# Mutating a minibinder against translation initiation factor 6

The target was translation initiation factor 6 from Sulfurisphaera tokodaii.

Target sequence: MIIDKLTIFGTDNIGIYIFTNDKYTIVPKNLDVETIQKIQETFKTEIIQTTIAKSFLIGIFVAGNNNVILLPRNVDDEEVKKIKDIARDVRVEILDIRPTALGNIILTNSYGALIYPELSSIEFKKIKESLQIDNIEKGSIANIITVGSVGVITDKAGLVHIDTTEEELDKLSKLFRVKIDTGTVNFGSAFIHSGLIANRNGVLVGSATTGPEILRIQRAFSD

Starting binder sequence: SKLLEKQLKKAVEEAKKHGKSLAQESALLLVIFINAVMEEGDAEEILKKIAEAFGVTVEELKENFKKKHGIDIDDLIKRL

Predicted structure:
């Protein structure tokens, strides 16, 4: 397992710019070759360089797992085509719900999902149908309802908000069928998704992440 | 909500203690802004709260997002 530091566009909050699963990593345009190489070597995936909703905030707008990449309703047709042309081994679906910051509202792996609770039953059903997962619930993590912003969960492990209780961790581990721990990134931030990107092959963290934080991340994601 | 508001103020205070500029923290502030808009729905009021916590005007906050990341906050709000 590779764990490495990254800064992009002058910020340690790298996760707002990147989506990855075990097969594909979506990154914004204008990353230098050295950064692309580090991402590729860490995640061992094909790289898709694009915008989403004409934005480079890929990690905010995109959600998904190893089976599906979910795009917001305002995604551009050219962006969808670019993703579909490369990502032939996963479903690529446009999620027709009112919120567009899918990465902040949908926390998912292949086995389970936790969803922002202030969606209509119609919107929740659309998410469930797109994910094709039976283990799907509405909820919060450490009283944060934008659950995707405070966790990163793979098919092997996860890390969530430092204030998540033992009771919550037990429930999350059962929902996602993986061991889940708590931690921080970038010198004390509990917004895990903004500072950490992970798949089965590796983890990238923002460069302000401390040695003790990295040790906890290693314990969470190493098996 | 109150919890997200508290976390915003804590993040801004910690950034100032560690000598981080508004430009250096703008990506984290953007994530917190989006989360807060989704909870409360009043984007202009949330921008005012962020600006007050960071000791700047709303115009200065918007200009920082545009300068640092090329993001027009008013346009982003339409996309959310």
């Amino acid at each position: 397992m590779i764990i490495d530091k990254l800064t992009i566009f002058g910020t340690d909050n790298i996760g707002i710019y990147i989506f990855t699963n075990d097969k594909y990593t979506i990154v914004p345009k204008n990353l230098d070759v050295e950064t692309i190489q580090k991402i590729q070597e860490t995640f061992k995936t094909e790289i898709i360089q694009t915008t989403i909703a004409k934005s480079f905030l890929i990690g905010i707008f995109v959600a998904g797992n190893n089976n599906v990449i979910l795009l917001p309703r305002n995604v551009d047709d050219e962006e969808v085509k670019k993703i579909k042309d490369i990502a032939r081994d996963v479903r690529v679906e446009i999620l027709d719900i009112r919120p567009t910051a899918l990465g902040n509202i949908i926390l998912t792996n292949s086995y389970g999902a936790l969803i922002y609770p202030e969606l209509s039953s119609i919107e929740f059903k659309k998410i469930k149908e797109s994910l094709q997962i039976d283990n799907i619930e509405k909820g919060s993590i450490a009283n944060i309802i934008t659950v995707g912003s405070v966790g990163v969960i793979t098919d092997k492990a996860g890390l969530v908000h430092i204030d998540t209780t033992e009771e919550e961790l037990d429930k999350l581990s059962k929902l996602f069928r993986v061991k889940i721990d708590t931690g921080t990134v970038n010198f004390g931030s509990a917004f895990i998704h903004s500072g950490l990107i992970a798949n089965r092959n590796g983890v990238l963290v923002g460069s302000a992440t401390t040695g003790p934080e990295i040790l906890r991340i290693q314990r969470a994601f190493s098996d | 909500s109150k919890l997200l508001e508290k976390q915003l103020k804590k993040a801004v205070e910690e950034a100032k203690k560690h000598g981080k500029s508004l430009a250096q923290e703008s990506a984290l502030l953007l994530v917190i802004f989006i989360n807060a808009v989704m909870e409360e729905g009043d984007a202009e009021e949330i921008l005012k709260k962020i600006a007050e916590a960071f000791g700047v005007t709303v115009e200065e906050l918007k200009e920082n997002f545009k300068k640092k990341h090329g993001i027009d906050i008013d346009d982003l709000i339409k996309r959310l």

All structures and binding outcomes here were computed predictions, not laboratory measurements.

## Proline in place of Ala23 and isoleucine in place of Met38

The first candidate, with proline at binder position 23 and isoleucine at 38, was predicted to bind more tightly than the starting design. Both positions lay in helix 2, but neither alanine nor proline at 23 kept contact with the target.

Met38 had rested against the target's Ile105, Tyr116 and Thr146, with a backbone hydrogen bond to Tyr116. Isoleucine kept these contacts and added the target's Ala101. Its branched, less flexible side chain may have suited this largely nonpolar patch, although its contribution could not be separated from the proline's. The candidate became the current lead, carrying both mutations forward.

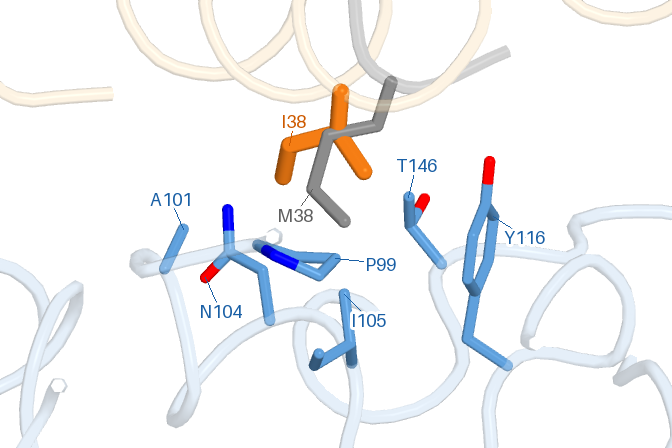
Isoleucine (orange) in place of Met38 (gray), with target residues including Ala101, Ile105 and Tyr116 in blue. Only one of the repeated predictions is pictured each time, with dashes for its possible hydrogen bonds; only those that persist from model to model count as bonds in the text.

## Alanine in place of Ile71

Shortening the binder's loop residue Ile71 to alanine made the design rank worse. Isoleucine had leaned on the target's Leu57, whereas alanine made no lasting contact. A methyl group was probably too short to preserve that hydrophobic pairing. A salt bridge from binder Lys10 to target Asp163 also disappeared, and Ile71 was kept.

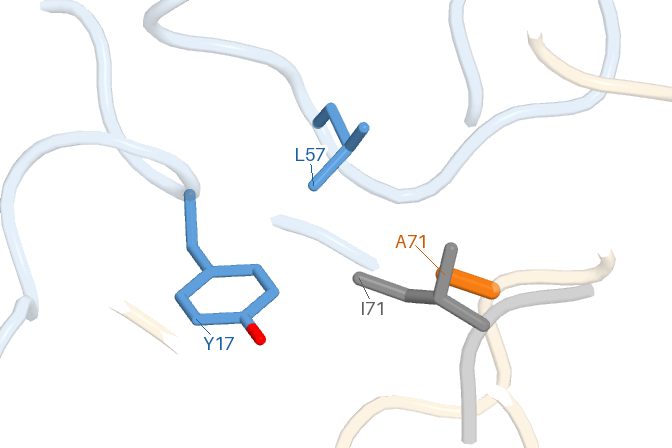
Alanine in place of Ile71, with the target's Tyr17 and Leu57.

## Glutamine in place of Leu80

With glutamine as its last residue, the binder ranked far worse than the current lead. Leu80 had lain against the target's Phe61 and hydrogen-bonded through its backbone to Thr100. The candidate could not be placed reliably, so its contacts were unknown. A polar amide was plausibly a poor substitute for leucine beside an aromatic ring, and the mutation was dropped.

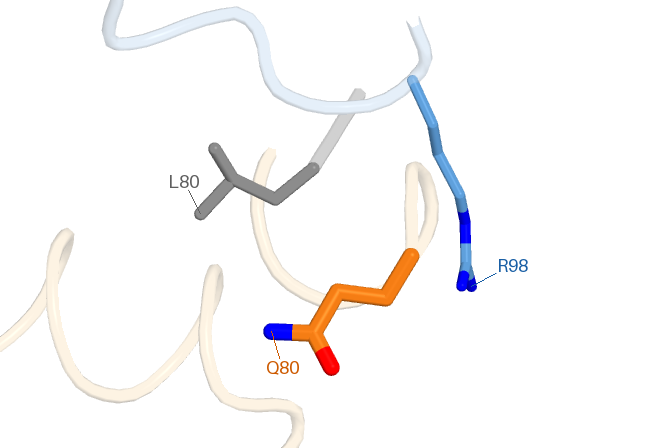
Glutamine in place of Leu80, with the old binder overlaid on the new pose and the target's Arg98 shown.

## Tyrosine in place of Val31

Tyrosine at position 31 of binder helix 2 probably ranked worse, though the result was uncertain. Valine had only grazed the target's Ile16, Phe191 and Ser194. Tyrosine pressed against them, reached Ile60 and Ser149, and hydrogen-bonded to Asn104 and His193.

Meanwhile, binder Leu28 lost contact with target Phe191, and target Thr146 lost both its hydrogen bond with binder Asn35 and its packing with binder Ile38. The large ring may have won its contacts at its neighbors' expense. Valine stayed.

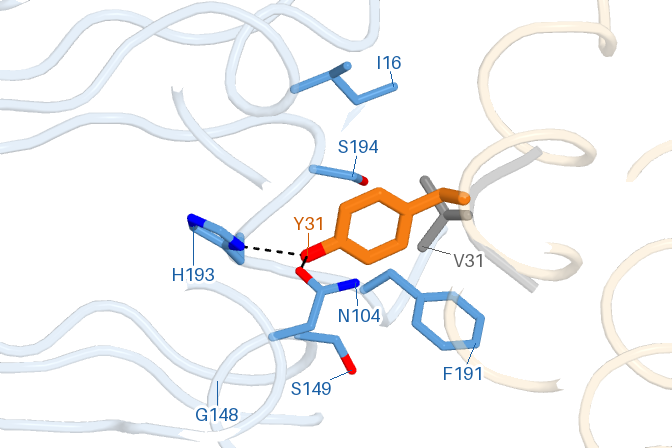
Tyrosine in place of Val31, among target residues including Ile16, Asn104, Phe191 and His193.

## Phenylalanine in place of Ile38

Phenylalanine at binder position 38 weakened predicted binding. The ring retained isoleucine's contacts and added the target's Pro99. Elsewhere, despite some gains, binder Lys10 lost its salt bridge, Arg79 its backbone hydrogen bond to target Asn74, and Leu80 its contact with target Phe61. Accommodating the extra bulk may have disturbed distant parts of the interface. The current lead kept isoleucine.

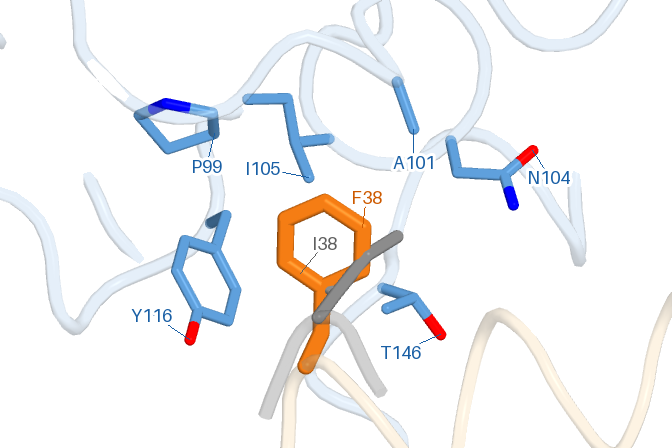
Phenylalanine in place of Ile38, with target residues including Pro99, Ile105 and Tyr116.

## Threonine in place of Asn35 and asparagine in place of Lys68

A candidate combining threonine at 35 with asparagine at 68 ranked far worse and was set aside. In binder helix 2, Asn35 had hydrogen-bonded to the target's Asn104, Thr146 and Ser149, while Lys68 in helix 4 had merely brushed the target's Phe9 and Gly10. No trustworthy arrangement emerged for the candidate. Threonine may have been too short to sustain those hydrogen bonds, but neither mutation was tested alone.

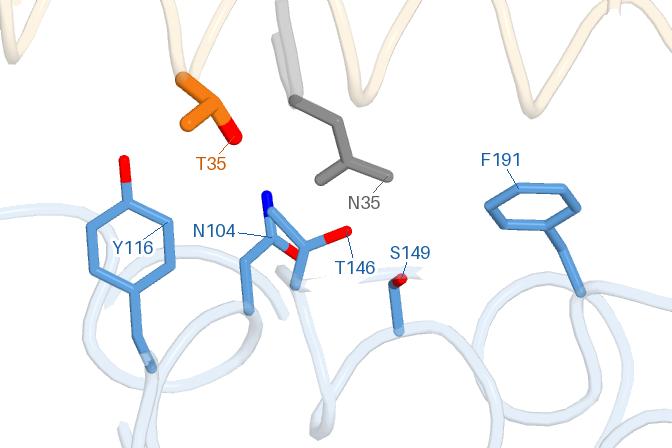
Threonine in place of Asn35, with target residues including Asn104, Thr146 and Ser149.

## Aspartate in place of Asn35

Aspartate at binder position 35 left predicted binding about unchanged. It still touched the target's Thr146, but asparagine's hydrogen bonds were gone and the binder shifted. New hydrogen bonds joined binder Glu25 to target Ser189 and binder Ser26 to target Asn13, perhaps offsetting the loss. The mutation was not carried forward.

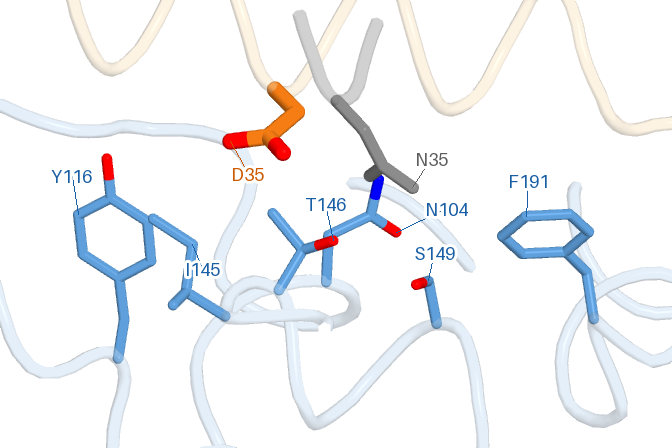
Aspartate in place of Asn35, with target residues including Asn104, Thr146 and Ser149.

## Phenylalanine in place of Ile38 and glutamine in place of Leu80

Together, phenylalanine at 38 and glutamine at 80 gave a candidate predicted to bind far more weakly. The original binder residues had met the target's Ile105 patch and Phe61 respectively, and the new complex was too uncertain to interpret. Glutamine alone had already caused a large drop, which phenylalanine did not rescue. Neither was retained.

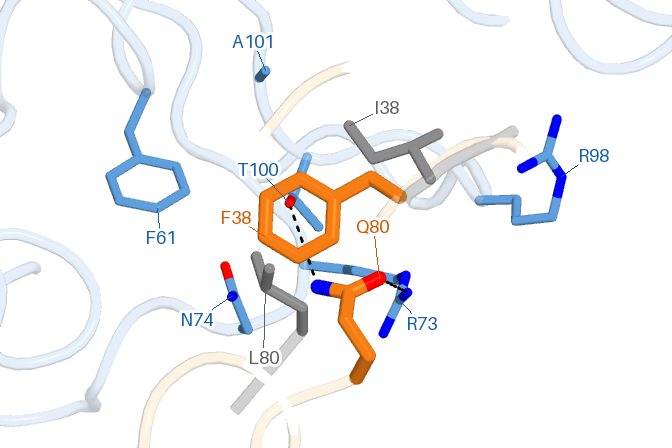
Phenylalanine in place of Ile38 and glutamine in place of Leu80, with the old binder overlaid on the new pose and target residues including Phe61, Thr100 and Ala101.

## Isoleucine in place of Leu28

The design ranked slightly better with isoleucine at position 28 of binder helix 2. Both isomers sat against the target's Phe191, so the contacts did not explain the gain. Branching closer to the backbone may have subtly improved the fit against the ring. This candidate became the current lead.

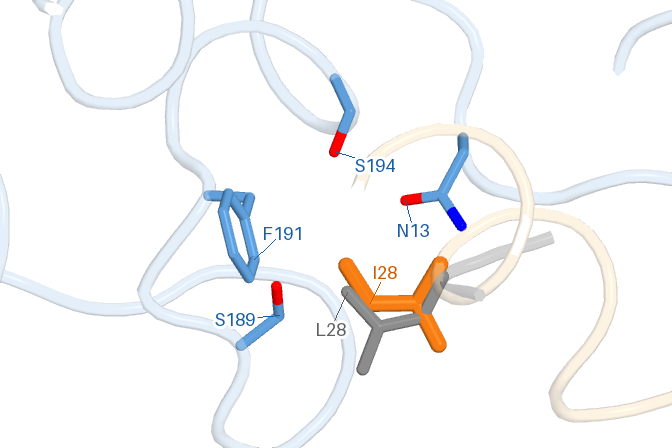
Isoleucine in place of Leu28, with the target's Asn13, Ser189, Phe191 and Ser194.

## Aspartate in place of Asn35, alongside Ile28

Introduced into the binder that now carried Ile28, aspartate at 35 ranked worse. This time it preserved the hydrogen bonds to the target's Asn104, Thr146 and Ser149, although binder Ile38 lost its backbone hydrogen bond to target Tyr116. Holding a charge in that uncharged polar site may have carried a cost that the earlier, shifted candidate avoided. Asparagine remained, aspartate having improved neither background.

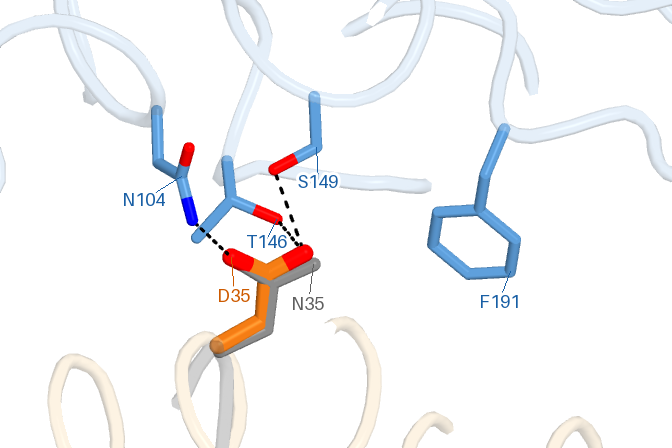
Aspartate in place of Asn35, with the target's Asn104, Thr146, Ser149 and Phe191.

## Histidine in place of Arg79

With histidine at position 79 in helix 5, the binder was predicted to bind more weakly. Arginine had hydrogen-bonded to the backbone of target Ala53, lain along Lys54, and used its own backbone to bond with Asn74 and Thr100.

Histidine kept the latter bonds and added a side-chain bond to Asn74, but no longer reached Ala53 or Lys54. Binder Leu80 also lost its backbone bond to target Thr100. These losses may have outweighed the gains, and the current lead stood.

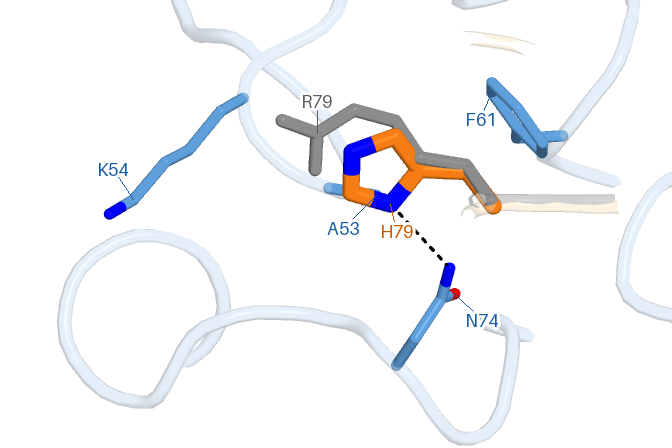
Histidine in place of Arg79, with the target's Ala53, Lys54, Phe61 and Asn74.

## Leucine in place of Arg79

Leucine at the same binder position tightened predicted binding. Like histidine, it gave up the target's Ala53 and Lys54 while keeping the backbone bonds to Asn74 and Thr100. Unlike histidine, it settled against Phe61, suggesting that nonpolar contact with this ring more than repaid the loss. Binder Glu39 also gained contact with target Thr146. The candidate took over as the current lead.

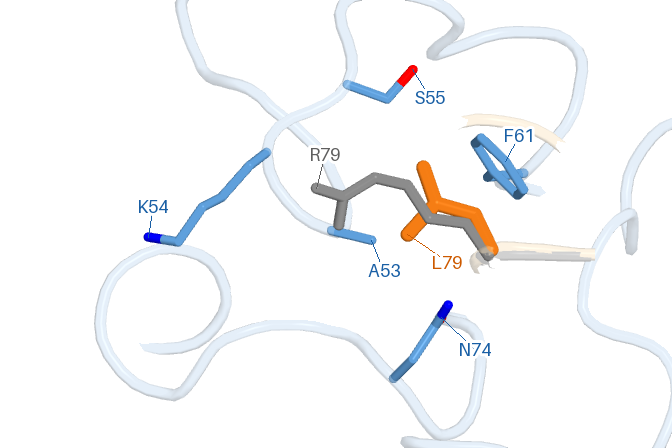
Leucine in place of Arg79, with target residues including Ala53, Lys54, Phe61 and Asn74.

## Methionine in place of Ile38 and threonine in place of His69

Restoring methionine at 38 while introducing threonine at 69 made the binder rank far worse. Ile38 had occupied the patch around target Ala101 and Ile105, and His69 in helix 4 had rested on target Thr11. The candidate had no dependable placement. Methionine had been compatible with the starting interface, which cast some suspicion on threonine or the combination, but the cause remained unresolved. Both mutations were discarded.

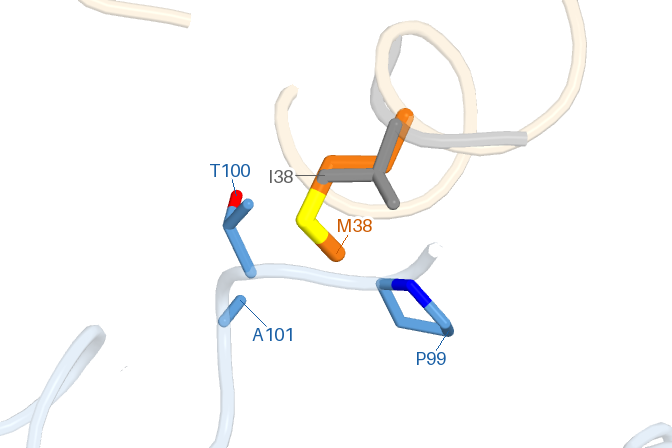
Methionine in place of Ile38, with the old binder overlaid on the new pose and the target's Pro99, Thr100 and Ala101.

## Isoleucine in place of His18 and valine in place of Ile71

Weaker binding was predicted for the candidate with isoleucine at 18 and valine at 71. In binder helix 1, residue 18 exchanged contact with the target's Phe187 for Gly188 and Ser189. Valine only skimmed target Leu57, echoing the contact lost with alanine. Either mutation could have been responsible, and new hydrogen bonds from binder Gln7 and Lys10 to the target's backbone apparently did not compensate. The current lead was unchanged.

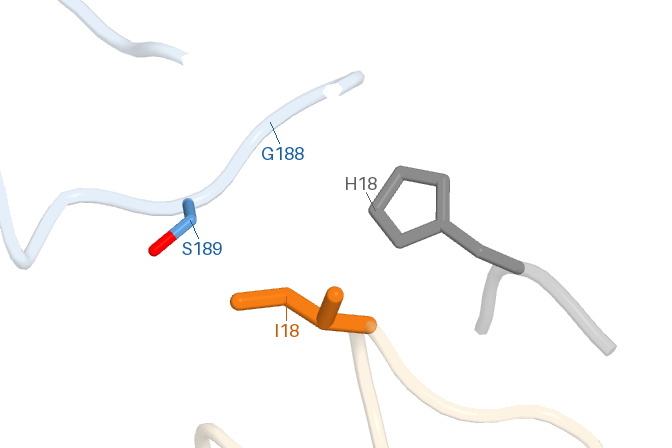
Isoleucine in place of His18, with the old binder overlaid on the new pose and the target's Gly188 and Ser189.

## The final design and what the predictions favored

The best design overall carried Pro23, Ile28, Ile38 and Leu79. It ranked far better than the start, and its interface was predicted with moderate confidence.

Final binder sequence: SKLLEKQLKKAVEEAKKHGKSLPQESAILLVIFINAVIEEGDAEEILKKIAEAFGVTVEELKENFKKKHGIDIDDLIKLL

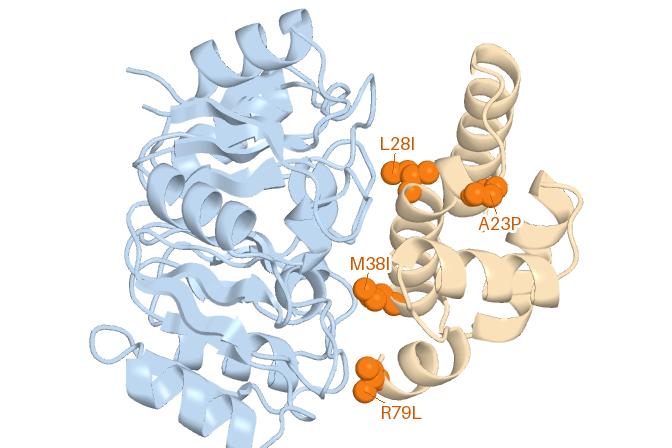
The final complex, with the target pale blue, the binder pale orange and side chains that differ from the start as orange spheres.

The predictions favored a largely nonpolar face on binder helix 2 surrounding a neutral polar residue. Ile28, Val31 and Ile32 gathered around target Phe191, Ile34 met target Ile60, and Ile38 covered the target's Ala101, Ile105, Tyr116 and Thr146. Among them, Asn35 supplied an amide for hydrogen bonding with the target's Asn104, Thr146 and Ser149.

Toward the binder's end, the preferred side chains were sizeable and aliphatic: Ile71 alongside Leu76 against target Leu57, and Leu79 and Leu80 against target Phe61. The predictions argued against a bulky aromatic at binder position 38 and probably at 31, a negative charge at 35, a shorter side chain at 71, and polar replacements at 79 or 80. Extra contacts at one position did not ensure a better rank, particularly when others were lost across the interface.